Q: What are the target and the starting design?

A: The target is a DUF433 domain-containing protein from Acidobacteriota, possibly just one domain of it: MAAPDKVDWSECPLVEVKPGVQSGAPVLRGTRMPANAIVDNFDYGMSPAEIAEQFELPPDPVSAILAYAQSHRVAHPV

The binder is a nanobody, numbered sequentially along its chain: QVQLQESGGGLVQAGGSLRLSCAASGSISNIYWMGWYRQAPGKQREFVAISLEGSRYYAGSVKGRFTISRDNAKNTVYLQMNSLEPEDTAVYYCNVLDGGVNYWGQGTQVTVSA

Structure prediction before any mutation:
Amino acid sequence: MAAPDKVDWSECPLVEVKPGVQSGAPVLRGTRMPANAIVDNFDYGMSPAEIAEQFELPPDPVSAILAYAQSHRVAHPV
Amino acid sequence: QVQLQESGGGLVQAGGSLRLSCAASGSISNIYWMGWYRQAPGKQREFVAISLEGSRYYAGSVKGRFTISRDNAKNTVYLQMNSLEPEDTAVYYCNVLDGGVNYWGQGTQVTVSA
């Protein structure tokens, strides 16, 4: 598998898909912030607190999304 | 391993109320959320409500009728369901994210008769 693992958001209630928001990409509920962008910044080495501060996000959901993501990564389909 | 014990389901008339409970026990590390999903016959399981430490989220179809609350000392989540409608009939599943791992209860049946 050469592509990075993606997260299966199907069991994460903190993520929603809203028409007209981020072209249907999953976002943190109540925001326009893509859930995958939160994960990407964590994978780049930012802490959950740094991500919440930099992007002006509530820290509880950011921590929960990152904890969820670490247990729900899926291999890229072949 | 986290164990989940649900209770409070049953049969109720439309317009009635029920309160569901779910207690988490076992090897609990860090609970990020506790909440509820439901699955009606022939439908996909759908989100109902979750509670984090300081915030709560609801599906649009239940907002204003259902209230989620948590007792952190008992690791227990509650769902107060008011103004129940036949469309609320489903198996209700407790869901807990502990240490990044999703845990699911076995479900409790809620049946709302006209």
């Amino acid at each position: 598998m050469a592509a990075p693992d993606k997260v299966d958001w199907s069991e994460c209630p903190l993520v929603e898909v809203k028409p007209g928001v981020q072209s249907g990409a999953p976002v943190l509920r109540g925001t326009r912030m893509p859930a995958n962008a939160i994960v990407d910044n964590f994978d780049y080495g930012m802490s959950p607190a740094e991500i919440a501060e930099q992007f002006e996000l509530p820290p509880d959901p950011v921590s929960a999304i990152l904890a969820y993501a670490q247990s729900h990564r899926v291999a890229h389909p072949v | 391993q986290v164990q989940l014990q649900e209770s409070g389901g049953g049969l109720v008339q439309a317009g009635g109320s029920l309160r569901l409970s779910c207690a988490a026990s076992g090897s609990i590390s860090n609970i990020y959320w506790m909440g509820w999903y439901r699955q009606a016959p022939g439908k996909q399981r759908e989100f109902v409500a979750i509670s984090l430490e300081g915030s709560r989220y609801y599906a649009g179809s239940v907002k204003g009728r259902f209230t989620i609350s948590r007792d952190n000392a008992k690791n227990t989540v509650y769902l107060q369901m008011n103004s129940l409608e036949p469309e609320d009939t489903a198996v209700y599943y407790c869901n807990v994210l502990d240490g990044g791992v999703n845990y699911w209860g076995q479900g409790t049946q809620v049946t709302v008769s006209a």

All structures and effects on binding here are computed and await experimental testing.

Q: How does the nanobody sit?

A: Its W33, Y37, F47 and I50 gather around the target's loop residue P13. In CDR2, L52 and Y57 meet the target's L14, while framework R45 forms a salt bridge with the target's E11. The binder's Y32, L97 and G100 lie along the target helix carrying A64, Y68 and S71.

Q: The first step is Y32L/Y57N. Y32, in CDR1, touches the target's S63, A64 and A67, and Y57 touches its L14 and R29. How does this alter predicted recognition?

A: Predicted recognition worsens greatly, and no reliable pose emerges. Losing two aromatic rings may remove too much contact surface, though the substitutions can't be judged separately. The start remains the running best.

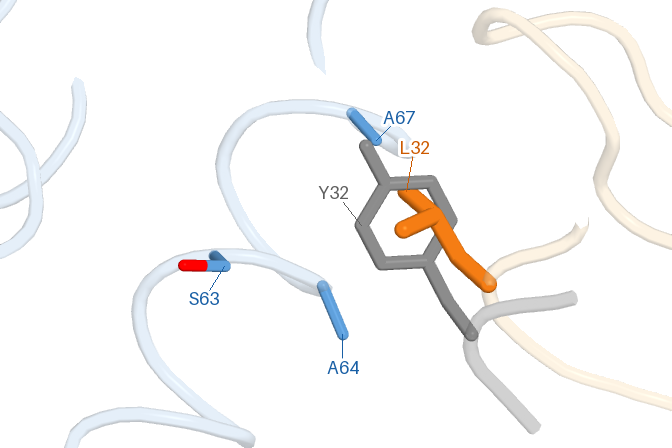
Y32L beside the target's S63, A64 and A67, with the old side chain gray, the new one orange and target residues blue. Only one of the repeated predictions is pictured each time, with dashes for its possible hydrogen bonds; the text goes by what most predictions agree on, which may be fewer bonds.

Q: I'm tempted to drop W33K/G54Y. W33, in CDR1, covers the target's C12, P13, L14, A64 and Y68, while G54, in CDR2, grazes its D60. Would I miss a better predicted binder?

A: No, drop it; predicted binding declines steeply, and the placement is uncertain. Lysine probably suits that largely nonpolar patch poorly, and tyrosine could crowd the CDR2 turn.

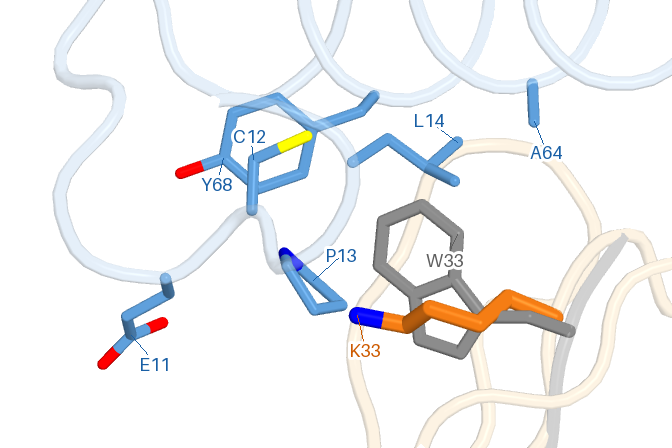
W33K, laid onto the earlier pose, near the target's P13, L14, A64 and Y68.

Q: W33Y/S55T changes that same tryptophan, plus a CDR2 serine with no lasting target contact. Is the binder expected to attach better?

A: Yes, it is predicted to attach better and becomes the running best. Y33 keeps the target's P13 and L14, though the binder's I50 loses L14. T55 rests on the target's P61 and hydrogen-bonds to its D60 through both backbone and side chain. That new anchor may offset the smaller ring, but neither substitution is isolated.

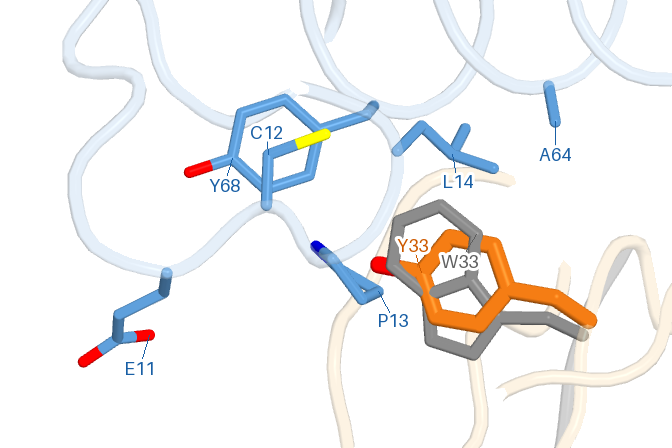
W33Y among the target's C12, P13, L14, A64 and Y68.

Q: In CDR3, N102 now hydrogen-bonds to the backbone of the target's E11 and touches its H72. True or false: N102Q strengthens predicted binding.

A: False; predicted binding is essentially unchanged, so N102 stays. Glutamine keeps the hydrogen bond and trades the target's H72 for Y68. Either amide seems able to do this job.

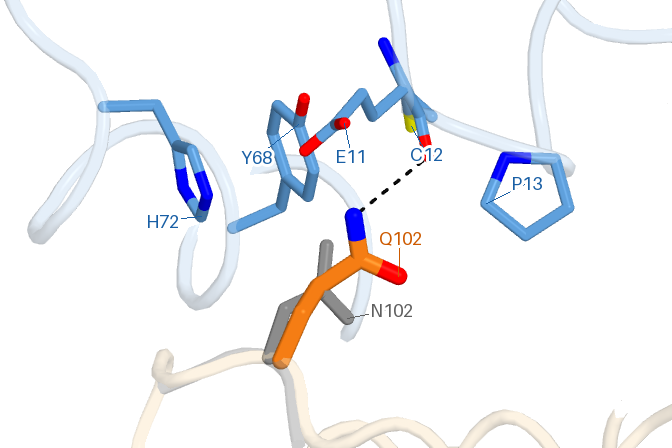
N102Q near the target's E11, Y68 and H72.

Q: Y33 lies on the target's P13 and L14, and Y57 on its L14, R29 and P61. Does Y33F/Y57D improve modelled binding?

A: No, it is predicted to bind far worse, with no dependable pose. Aspartate might seem a partner for the target's R29, but it probably cannot replace a ring against leucine and proline. Losing Y33's hydroxyl may also matter.

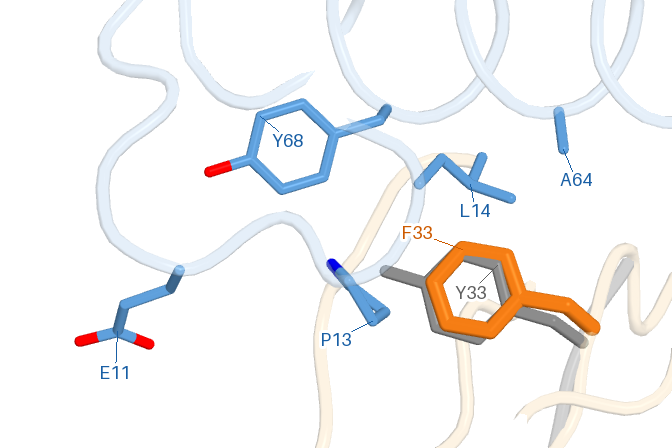
Y33F near the target's P13, L14, A64 and Y68.

Q: Y57H/L97I changes that CDR2 tyrosine again, along with a CDR3 leucine touching the target's A67 and Y68. What happens to predicted recognition?

A: It worsens sharply in the prediction, and no convincing complex forms. Histidine is smaller and more polar than tyrosine, and isoleucine branches closer to the backbone than leucine. Either could spoil the fit.

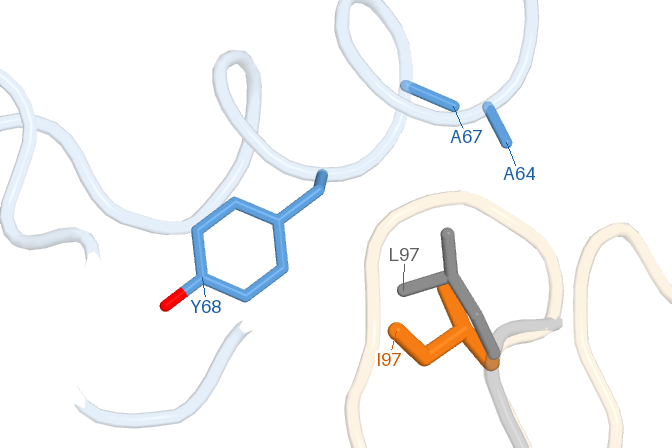
L97I, laid onto the earlier pose, beside the target's A64, A67 and Y68.

Q: Y57Q/N95L replaces the same tyrosine and a CDR3 asparagine that only brushes the target's P13. Would skipping it cost me a better predicted binder?

A: No, skip it; predicted binding declines. Q57 touches the target's R29 and hydrogen-bonds to its backbone, but loses L14 and P61. L95 meets the target's P13, and N102 gains its Y68. However, the binder's G54 and T55 lose their hydrogen bonds to D60, which suggests that the tyrosine helps seat CDR2.

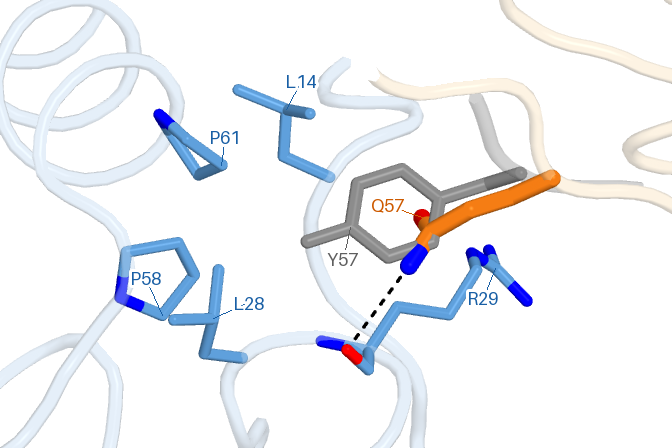
Y57Q near the target's L14, R29 and P61.

Q: T55S/Y57L alters the threonine touching the target's D60 and P61, and the tyrosine spanning its L14, R29 and P61. Should the binder attach better in the model?

A: No, it is predicted to attach far less well and finds no clear pose. The start already had serine at 55 and still docked, so suspicion leans toward leucine, which is nonpolar but lacks a broad, flat face.

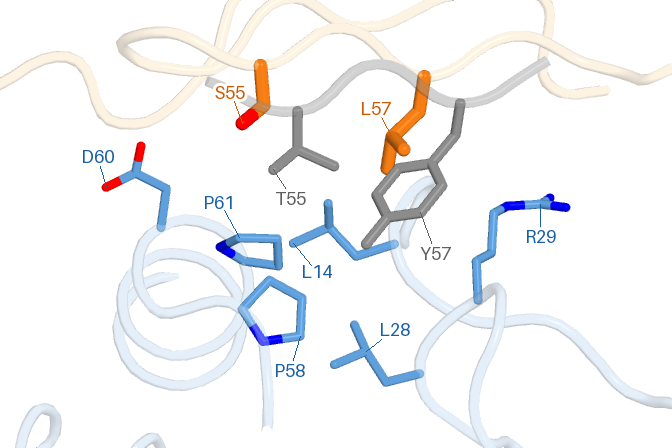
T55S/Y57L near the target's L14, R29, D60 and P61.

Q: L52, in CDR2, nestles against the target's L14, D60 and P61. True or false: L52K strengthens predicted binding.

A: False; predicted binding gets much weaker, with no trustworthy placement. Despite the target's acidic D60 nearby, burying a charge beside its L14 and P61 likely costs more than a salt bridge could repay.

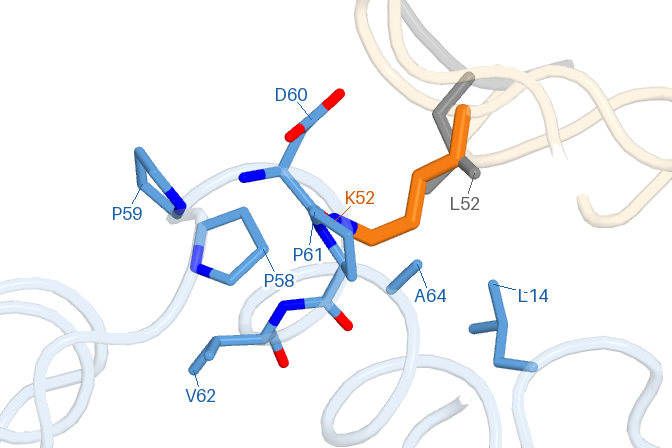
L52K, laid onto the earlier pose, near the target's L14, D60 and P61.

Q: I50, also in CDR2, touches the target's P13. Does I50N raise predicted affinity?

A: No, predicted affinity falls a long way, and the pose is unresolved. An amide pressed against proline would probably give up water without finding hydrogen-bond partners.

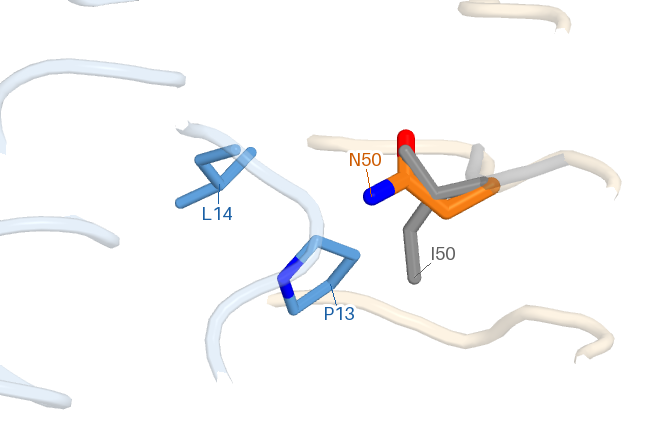
I50N, laid onto the earlier pose, beside the target's P13 and L14.

Q: Y32 rests on the target's S63, A64 and A67, and Y33 on its P13 and L14. How does Y32I/Y33L alter predicted recognition?

A: Predicted recognition is far poorer, with no settled pose. Both replacements are hydrophobic, so shape may be the problem, perhaps the missing ring at 33. The pair leaves that open.

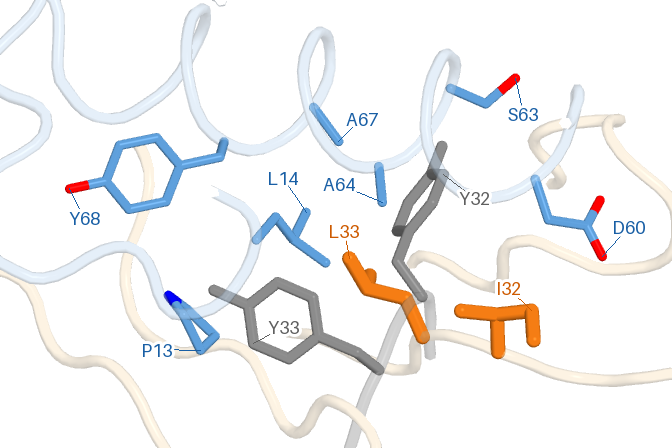
Y32I/Y33L near the target's P13, L14, S63, A64 and A67.

Q: I'm tempted to omit L97F/G100L. L97 touches the target's A67 and Y68, and the backbone of G100, in CDR3, hydrogen-bonds to its S71. Would I miss a better predicted binder?

A: No, omit it; predicted binding drops heavily, and no credible complex appears. Two bulkier side chains may keep CDR3 from settling against the target helix.

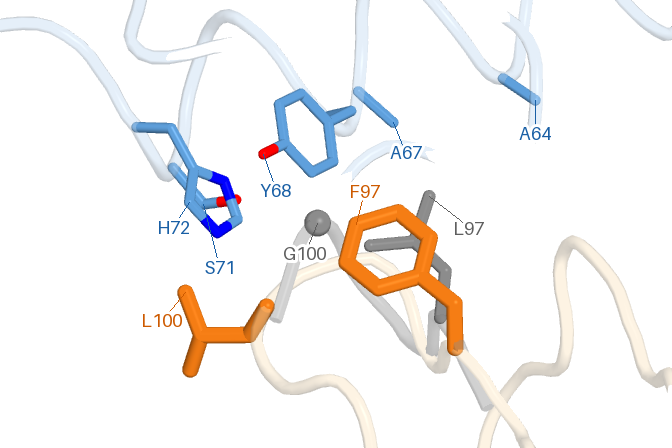
L97F/G100L beside the target's A67, Y68, S71 and H72.

Q: G54 now makes a backbone hydrogen bond to the target's D60. After G54A, is the binder expected to attach better?

A: No, predicted attachment is about as before, and glycine stays. Alanine keeps the backbone bond, and its methyl group apparently adds little.

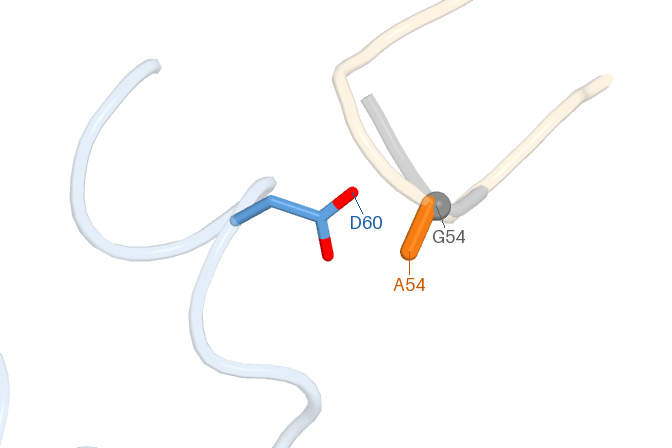
G54A beside the target's D60.

Q: Back to I50, which touches the target's P13. True or false: I50V strengthens predicted binding.

A: True, predicted binding improves, and this becomes the running best. V50 contacts both P13 and L14 on the target. Unlike asparagine, valine stays nonpolar, and being one carbon smaller than isoleucine may let the target loop sit more snugly.

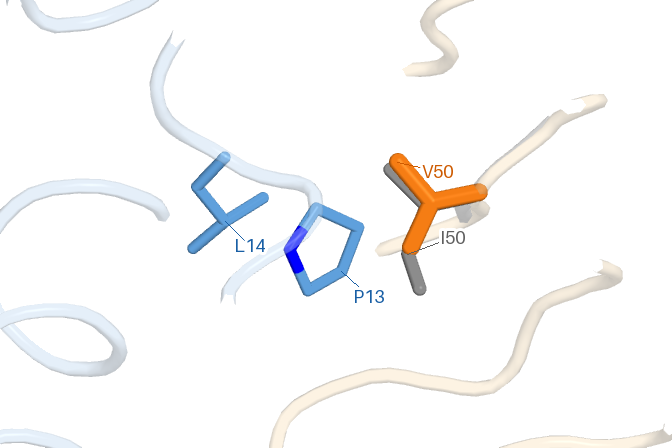
I50V beside the target's P13 and L14.

Q: L52 contacts the target's L14, D60 and P61, and L97 its Y68. Does L52R/L97R improve modelled binding?

A: No, modelled binding is much worse, without a reliable pose. Both substitutions put charge into hydrophobic contacts. That echoes L52K, though the share due to each arginine is unknown.

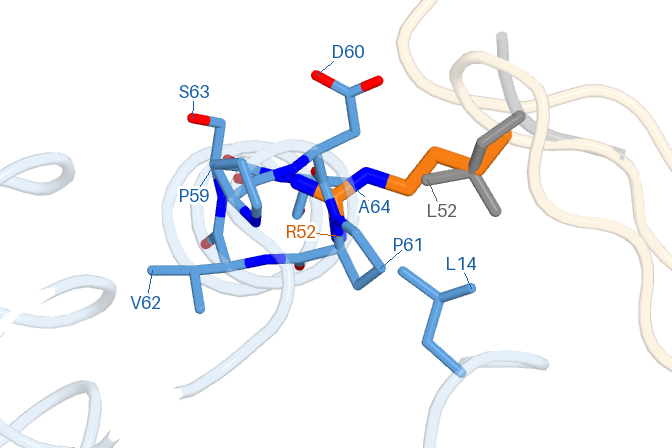
L52R, laid onto the earlier pose, near the target's L14, D60 and P61.

Q: Y32 touches the target's S63, A64 and A67, E53 in CDR2 skims its D60, and G100 hydrogen-bonds to its S71. How does Y32L/E53R/G100S alter predicted recognition?

A: Predicted recognition improves, giving a new running best. L32 keeps only the target's A64, R53 still just skims D60, and S100 retains the backbone bond to S71. The binder's W104 gains a hydrogen bond to the target's E11. Reversing a negative charge near D60 might help, but the contacts don't single out a cause. Since Y32L is tolerated here, Y57N looks the likelier problem in the first step.

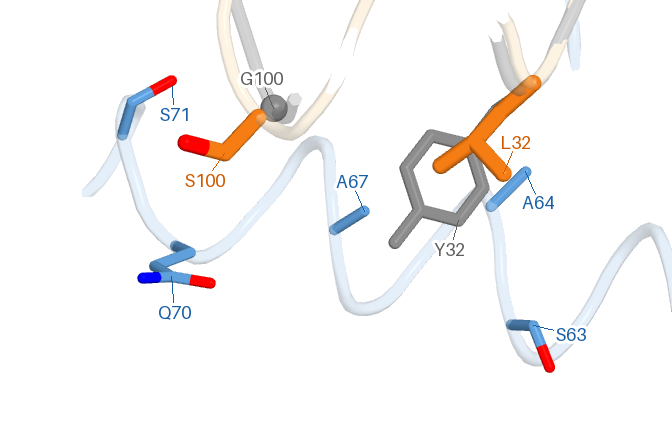
Y32L/G100S along the target's S63, A64, A67 and S71.

Q: Which design is best overall?

A: The one carrying Y32L/W33Y/I50V/E53R/S55T/G100S: QVQLQESGGGLVQAGGSLRLSCAASGSISNILYMGWYRQAPGKQREFVAVSLRGTRYYAGSVKGRFTISRDNAKNTVYLQMNSLEPEDTAVYYCNVLDGSVNYWGQGTQVTVSA

It is predicted to bind far better than the start, with a confidently modelled interface. T55 still touches the target's P61, although its hydrogen bonds to D60 no longer feature.

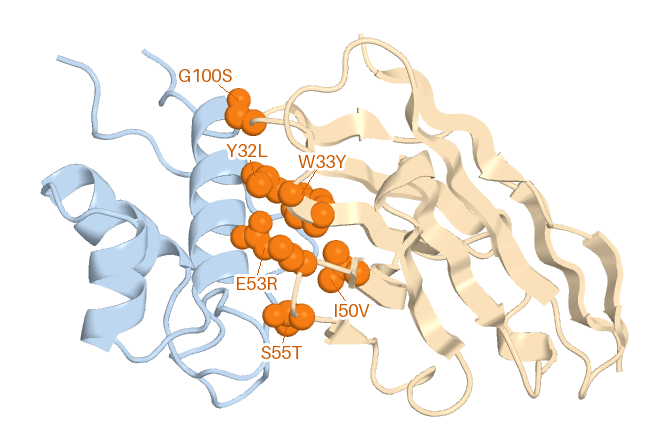
The whole final complex, target pale blue and binder pale orange, with side chains that differ from the start as orange spheres.

Q: So what does this target want from a binder?

A: The predictions favor a close, largely nonpolar fit around the target's P13, L14 and P61. On the binder, that means tyrosine at 33, a compact valine at 50, leucine at 52, threonine at 55 and tyrosine at 57, supported by framework Y37 and F47. Every variant replacing Y57 fares worse, though each carries a second substitution.

Along the target helix, the models favor leucine at binder position 97 against Y68, and accept leucine at 32 and a small residue at 100 whose backbone reaches S71. The target's E11 takes polar partners: the binder's R45, W104 and either amide at 102.

The clearest things to avoid, by these predictions, are a polar amide at 50 and a positive charge at 52. Paired substitutions also argue against losing the ring at 33 or adding bulk at 97 and 100 together.